The target was a thioesterase domain-containing protein from Actinomycetes, possibly a single domain of it.

Target sequence (residues cited without a prefix): MTVTAEAIYALAPYVRTLGVRFDRIAPDRVVARLAHSAALSTTGGGLHGGAVMGLADATAAVCAALNGSPGVAPATADSTTHFLRPVTDSAIATAVPMRVSARQVVVTVEVRDASGELCAHVVQTVRLLPPGT

Starting antibody Fv (heavy chain H: and light chain L:, each numbered sequentially): VH: QVQLVQSGAEVKKPGSSVKVSCKASGYTFTDYFMSWVRQAPGQGLEYLGYIVPFFNMKNYNEKFKGRVTITADKSTSTAYMELSSLRSEDTAVYYCARGLPVFEDTPDQDVWGQGTMVTVSS VL: DVVMTQSPLSLPVTLGQPASISCRSSQSLLDNFGETYLNWFQQRPGQSPRRLIYKASNRASGVPDRFSGSGSGTDFTLKISRVEAEDVGVYYCMQNLETSYTFGQGTKLEIK

Computed backbone of the complex, before any changes:
Amino acid sequence: MTVTAEAIYALAPYVRTLGVRFDRIAPDRVVARLAHSAALSTTGGGLHGGAVMGLADATAAVCAALNGSPGVAPATADSTTHFLRPVTDSAIATAVPMRVSARQVVVTVEVRDASGELCAHVVQTVRLLPPGT
Amino acid sequence: QVQLVQSGAEVKKPGSSVKVSCKASGYTFTDYFMSWVRQAPGQGLEYLGYIVPFFNMKNYNEKFKGRVTITADKSTSTAYMELSSLRSEDTAVYYCARGLPVFEDTPDQDVWGQGTMVTVSS
Amino acid sequence: DVVMTQSPLSLPVTLGQPASISCRSSQSLLDNFGETYLNWFQQRPGQSPRRLIYKASNRASGVPDRFSGSGSGTDFTLKISRVEAEDVGVYYCMQNLETSYTFGQGTKLEIK
């Protein structure tokens, strides 16, 4: 069961504002990308670390939500990002569930550049809130 | 087969409220956004807001925020739109419309209710 | 709010001739990925609206191929290659990029 990008954008408008595009939306693996642009640049010309974190957060939140009961709302409890290399072109985030429970999901996210080099590694704990909370 | 059937016409006094229902059948109610649109006599279409029943997520046109409430009852596959503090300029036909799909393999096809005439007069 | 401006507001057309309706938005409807969030709706007399075009150029299911949409950014066009009697009605553009969706004021198409 794959959620449309439009449904994600309605749930979290910030994801559209940042410019995140989803390539794959499934419970076992969520893939999203963020293109480099002048608006998202840091001093060295690469993608701003905050934009990388935003991409990873959105990707992890969607992954976590898909591993919960229908209609749950994801809420980030914590996120740890290790920045390994700058992203100078497109950032590609791949989120996979590490641990799934009734009330939270631990998600790992690998952020790679267009050449496939690992640029950031993220571990994120996402709480699953009941519908209508 | 796919239908949206709305509640009947209403005549209301200024200052009161109206609640229009929209019963969905022939499809999975939570698979789509549900939008509300109105049209005053002789005028164009005006967007009120939507609900995503799957997420219980709502969005309202800023013009109506504070006066409009959109809800859904998943157990009866029914959406509701309530407009409070009615004025004569709220006289319009109110439509529900099935909007964007929530899931990728769900067909993207709009379906509209028949419309509900709401008349606000003293 | 994104303002949608249509022209002309009234469009008399001879049967079998082409028709063209313009819509301009007060800001770009292009997202960061090249998708354009512009829709066209038709409302025949006495009927509920129906969607003709989504994402600027895609025909909705069941819409005849004489209808086509084009444009990007802020300027959009709906074309009918050969107008038929059943095409009488009011045509609306609508943006769904911003969360408060907005319609143009409508274009009334009439047969002369």

All structures and binding effects described here were predicted by computation, and none was measured.

Round 1 made H:Phe103→Leu in CDR-H3, where the ring lay against Met1, Thr2 and Val3 of the target. Predicted binding stayed about level, and the starting design remained the reference, the best design so far. Leucine kept Met1 and Val3 but lost Thr2. Elsewhere, L:Asn32 gained a hydrogen bond to the Thr17 backbone, L:Leu97 lost one to Arg16, and H:Tyr50 left Ala10. A smaller hydrophobic side chain apparently sufficed here.

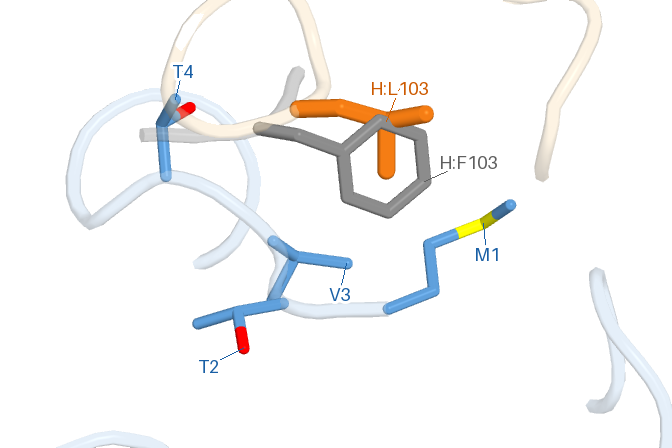
H:Phe103→Leu, with the old side chain in gray, the new one in orange, and target residues Met1 to Thr4 in blue. Dashes in these pictures mark polar contacts in a single prediction; a bond that most other predictions lack is treated as absent in the text.

Round 2 tried H:Pro101→Gln in CDR-H3, where the proline backbone hydrogen-bonded to Thr4. The mutation was a large loss for predicted binding and was dropped. The variant could not be placed reliably on the target. Glutamine can make the same backbone bond, so proline's contribution may have been to constrain the loop.

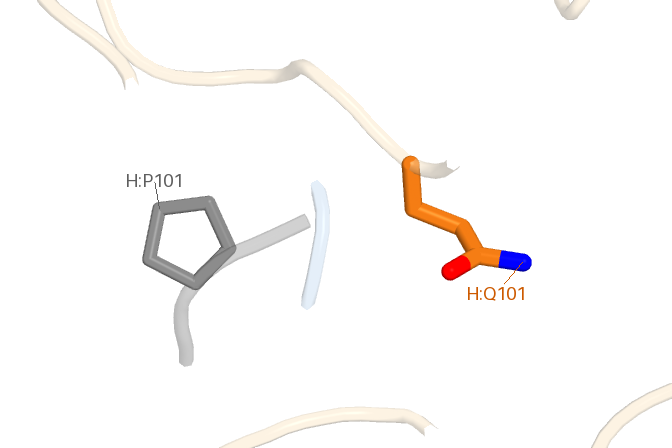
H:Pro101→Gln, with the variant overlaid on the reference pose and no target residue near enough to draw.

Round 3 combined H:Val52→Leu in CDR-H2 with H:Glu104→Phe in CDR-H3. The valine grazed Ala10, while the glutamate touched Thr2 and Thr4 and shared a backbone hydrogen bond with Thr2. The variant was expected to bind more weakly than the reference, which stood. Its pose was uncertain, and neither the added bulk nor the lost charge could be singled out as the cause.

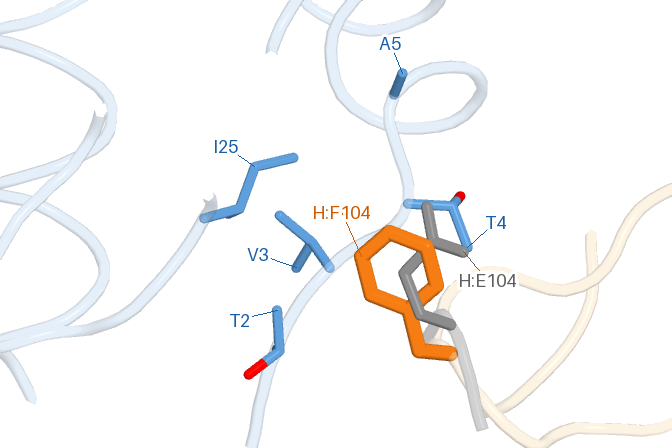
H:Glu104→Phe, shown with target residues Thr2, Val3, Thr4, Ala5 and Ile25.

Round 4 made L:Asn32→Thr in CDR-L1, where asparagine lightly touched Arg16, Thr17 and Gly19. Computed binding improved, and the variant became the reference. Threonine only brushed Arg16, while H:Phe33 gained contact with Glu6 and L:Tyr37 shifted from Arg16 to Glu6. The benefit was probably indirect, perhaps from the β-branched side chain steadying the loop.

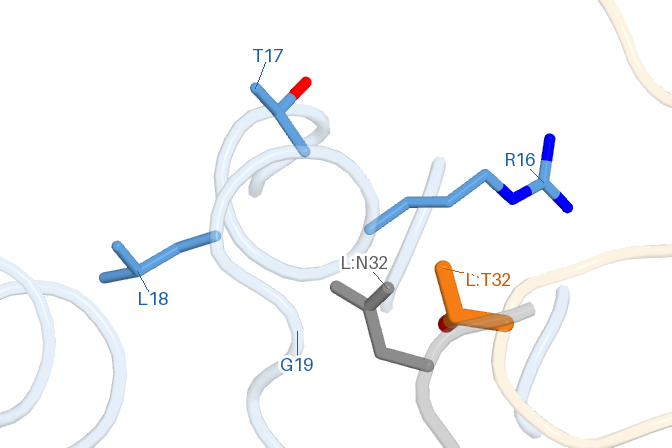
L:Asn32→Thr beside target residues Arg16, Thr17, Leu18 and Gly19.

Round 5 paired H:Phe54→Tyr in CDR-H2 with L:Ala56→Val in CDR-L2. The phenylalanine rested on Pro70 and shared a backbone hydrogen bond with Gly71, whereas the alanine had no consistent target contact. Together the mutations favored binding in the model, and both entered the reference. Tyrosine kept the same contacts, and valine did not engage the target either. The contacts therefore neither explained the gain nor showed which mutation supplied it.

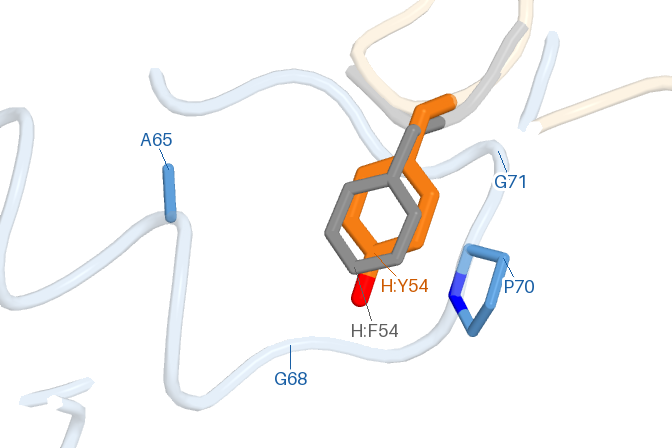
H:Phe54→Tyr with target residues Ala65, Gly68, Pro70 and Gly71.

Round 6 tested H:Phe55→Val in CDR-H2, where the ring contacted Leu11 and Ala65. Predicted binding went down, so the phenylalanine stayed. Valine touched Gly71 instead. H:Phe33 and H:Val52 picked up Leu11, and H:Tyr50 traded its packing against Ala10 for a hydrogen bond to that residue's backbone, while H:Thr30 lost Pro70 and H:Phe33 lost Glu6. Valine was likely too short to bridge the two nonpolar helix residues that the ring had reached.

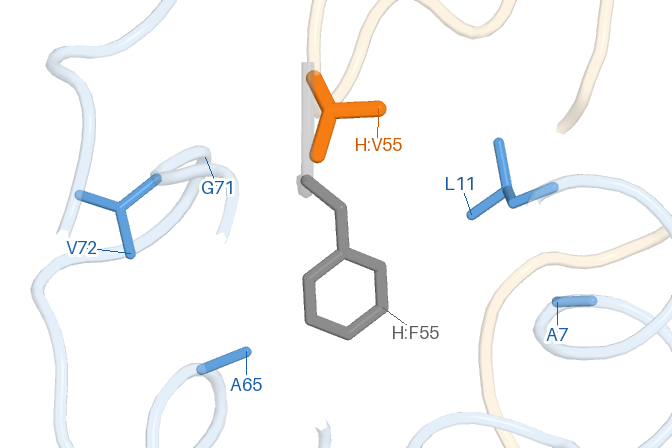
H:Phe55→Val among target residues Ala7, Leu11, Ala65, Gly71 and Val72.

Round 7 made H:Met57→Val in the same loop, where methionine leaned on Leu11. This was a loss for modelled binding and was not kept. Valine touched both Ala10 and Leu11, but H:Phe55 lost Ala65, and H:Thr30 and the framework residue H:Lys74 lost Pro70. The shorter, branched side chain may have drawn the heavy chain toward one patch at the expense of another.

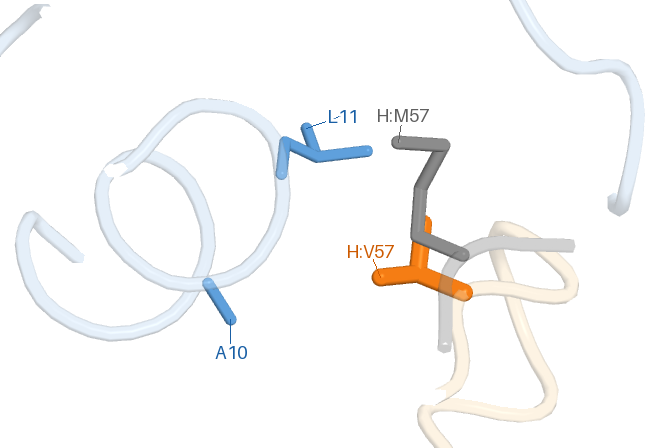
H:Met57→Val next to target residues Ala10 and Leu11.

Round 8 combined H:Tyr54→Phe with L:Phe33→Ala in CDR-L1. The tyrosine engaged Pro70 and Gly71, while L:Phe33 covered Tyr9, Gly19, Val20 and Arg21 and hydrogen-bonded to Arg21 through its backbone. The variant was expected to bind far more weakly than the reference and was set aside. Alanine retained only packing against Arg21, and H:Phe54 touched Pro70 and Gly71 without the backbone bond. Other heavy-chain contacts with Glu6, Ala65 and Pro70 also disappeared. Removing the broad light-chain ring was a plausible cause, although its effect was not isolated.

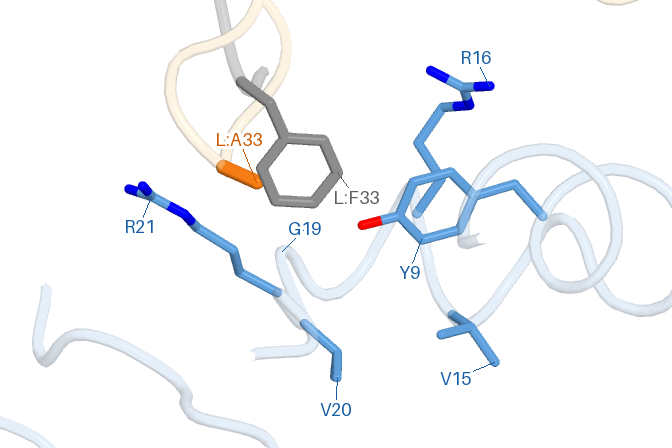
L:Phe33→Ala with target residues Tyr9, Val15, Arg16, Gly19, Val20 and Arg21.

Round 9 introduced H:Leu100→Lys and H:Pro101→Leu in CDR-H3, where the leucine touched Glu6 and the proline backbone bonded to Thr4. Predicted binding worsened sharply, leaving the reference unchanged. No dependable pose emerged, so there was no evidence that lysine paired with Glu6. As in round 2, losing the proline may have unsettled the loop, though the lysine could also have contributed.

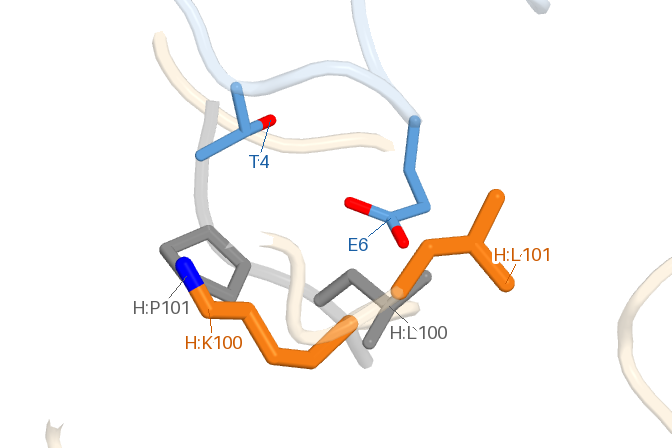
H:Leu100→Lys and H:Pro101→Leu overlaid on the reference pose, with target residues Thr4 and Glu6.

Round 10 made H:Tyr54→Trp and H:Asn56→Thr in CDR-H2. The tyrosine met Pro70 and the Gly71 backbone, and the asparagine skimmed Gly71, Ala73 and Pro130 to Gly132. The pair strongly disfavored computed binding and was discarded. Tryptophan kept the tyrosine's contacts and added Met1, and threonine hydrogen-bonded to the Gly71 backbone. However, H:Phe33 lost Glu6 and H:Val102 lost Ala7. The local contacts did not explain the drop, which might have reflected a poorer fit against that helix.

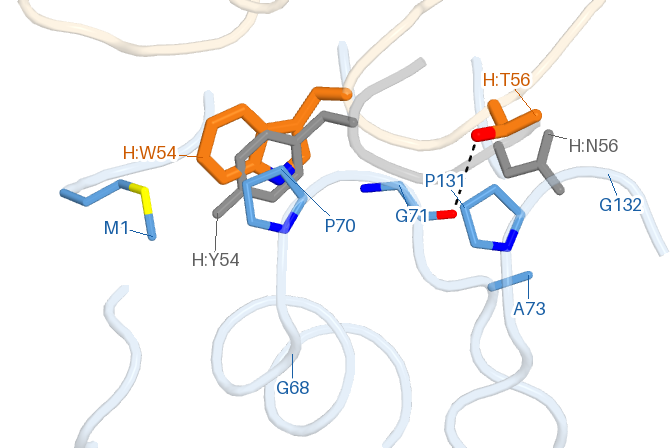
H:Tyr54→Trp and H:Asn56→Thr, with target residues including Met1, Pro70, Gly71, Ala73 and Pro131.

Round 11 tried L:Asp31→Ala in CDR-L1, where aspartate made glancing contact with Tyr9 and Arg16. Modelled binding went down, and the aspartate was retained. Alanine still brushed Tyr9 but no longer reached Arg16. The carboxylate had probably offered the arginine a useful electrostatic attraction despite their light contact.

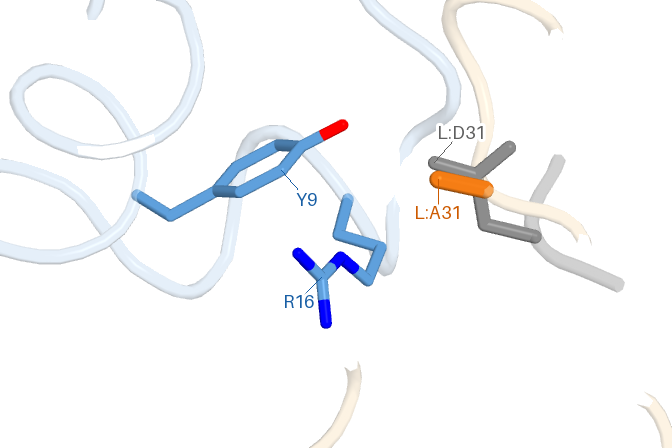
L:Asp31→Ala beside target residues Tyr9 and Arg16.

Round 12 made L:Asn96→Asp in CDR-L3, where asparagine grazed Arg16. The mutation was a gain for predicted binding and joined the reference. Aspartate itself had no persistent target contact. H:Phe33 and H:Val52 gained Leu11, and H:Tyr50 exchanged packing against Ala10 for a hydrogen bond to its backbone, while H:Thr30 lost Pro70 and H:Phe33 lost Glu6. The same shifts had accompanied a loss in round 6, so they could not alone explain the gain. Longer-range attraction to Arg16 was one possibility.

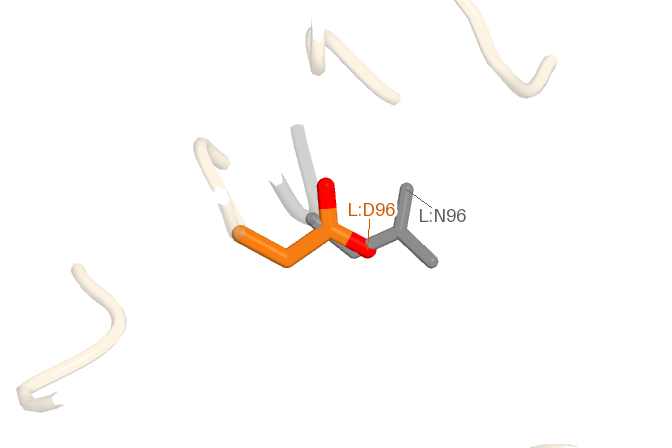
L:Asn96→Asp, with no target residue close enough to appear.

Round 13 tested L:Thr32→Asn, restoring the starting residue where threonine now hydrogen-bonded to the Arg16 backbone. The variant was expected to bind much more weakly than the reference, so threonine stayed. Asparagine bonded to the backbones of Arg16 and Thr17 and touched Gly19, and H:Val102 gained a hydrogen bond to Thr4. Yet H:Met57 lost Pro74 and H:Leu100 lost Glu6. As in round 4, the residue with more local contacts fared worse, suggesting that threonine allowed a better overall fit.

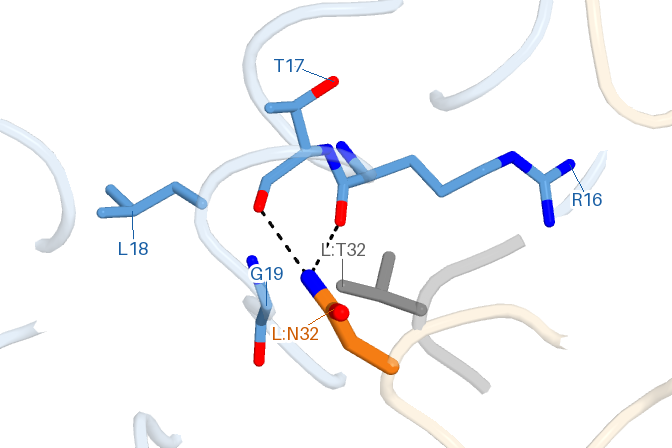
L:Thr32→Asn alongside target residues Arg16 to Gly19.

Round 14 made H:Phe33→Val in CDR-H1, where the ring lay across Ala7, Ala10 and Leu11. Computed binding worsened greatly, and the reference stood. Valine made no lasting contact with the target. H:Tyr50 regained packing against Ala10, and H:Val102 gained a hydrogen bond to Thr4 but lost Val3. The small side chain probably left this hydrophobic helix face uncovered.

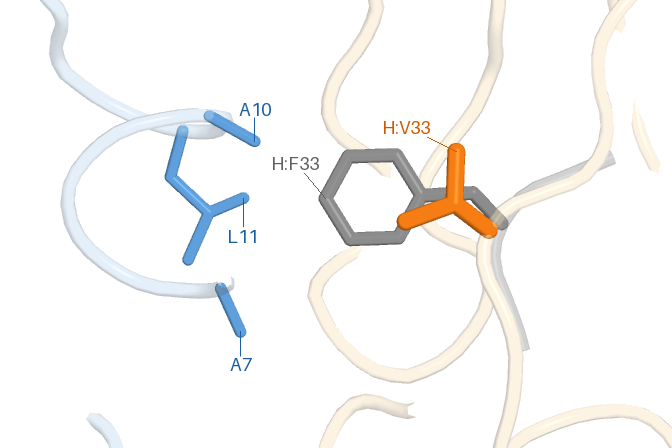
H:Phe33→Val with target residues Ala7, Ala10 and Leu11.

Round 15 tried H:Phe33→Tyr, adding a hydroxyl to the same ring over Ala7, Ala10 and Leu11. The mutation strongly disfavored predicted binding and was not adopted. The variant had no trustworthy pose, so its contacts were unknown. A snug nonpolar site may have offered the hydroxyl neither room nor a hydrogen-bonding partner.

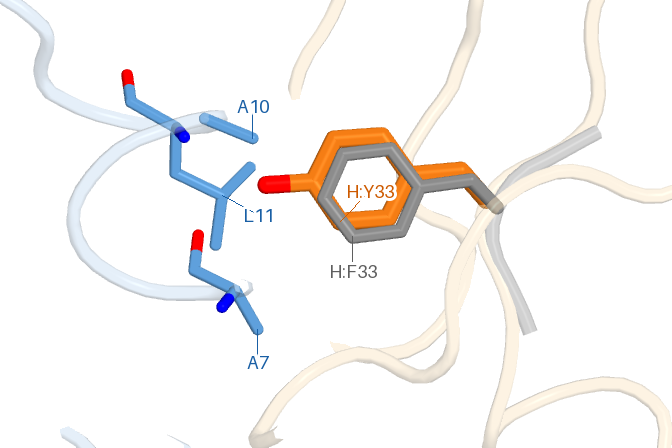
H:Phe33→Tyr overlaid on the reference pose, with target residues Ala7, Ala10 and Leu11.

The best design was the round 12 variant, carrying H:Phe54→Tyr, L:Asn32→Thr, L:Ala56→Val and L:Asn96→Asp. It ranked far above the start in predicted binding, and its interface was modelled with confidence.

Its sequence was: VH: QVQLVQSGAEVKKPGSSVKVSCKASGYTFTDYFMSWVRQAPGQGLEYLGYIVPYFNMKNYNEKFKGRVTITADKSTSTAYMELSSLRSEDTAVYYCARGLPVFEDTPDQDVWGQGTMVTVSS VL: DVVMTQSPLSLPVTLGQPASISCRSSQSLLDTFGETYLNWFQQRPGQSPRRLIYKVSNRASGVPDRFSGSGSGTDFTLKISRVEAEDVGVYYCMQDLETSYTFGQGTKLEIK

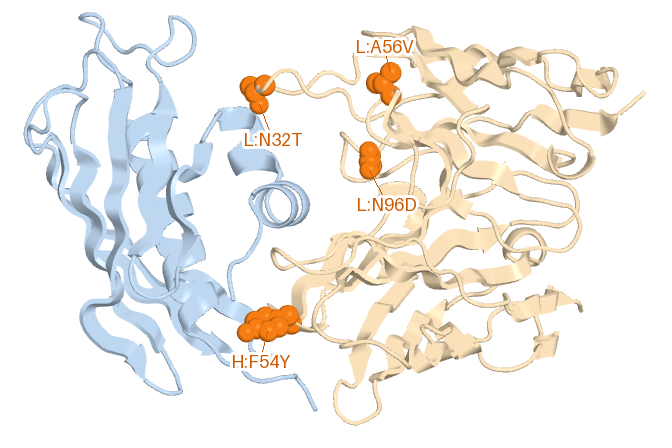
The whole final complex, with the target in pale blue, the binder in pale orange and the side chains that differ from the start as orange spheres.

Overall, the predictions favored hydrophobic cover for the target's Ala7, Ala10 and Leu11. That meant phenylalanine at H:33, with H:Phe55 and H:Met57 long enough to reach from Leu11 to Pro74. Beside them, H:Tyr54 met Pro70 and Gly71, though its benefit was never separated from that of L:Val56. Along the target's N-terminus, the favored CDR-H3 kept H:Pro101, made backbone hydrogen bonds through H:Val102 and H:Glu104, and accepted phenylalanine or leucine at H:103.

In the light chain, the predictions favored aspartates at L:31 and L:96 on the Arg16 side, threonine at L:32, and the L:Phe33 ring across Tyr9 and Gly19 to Arg21. Glu6 was held by a salt bridge from L:Lys55 and a hydrogen bond from L:Tyr37, neither of which was varied. The changes to avoid were valine at H:33, H:55 or H:57, tyrosine at H:33, replacement of H:Pro101, alanine at L:31 and asparagine at L:32, even where the new residue made more contacts of its own.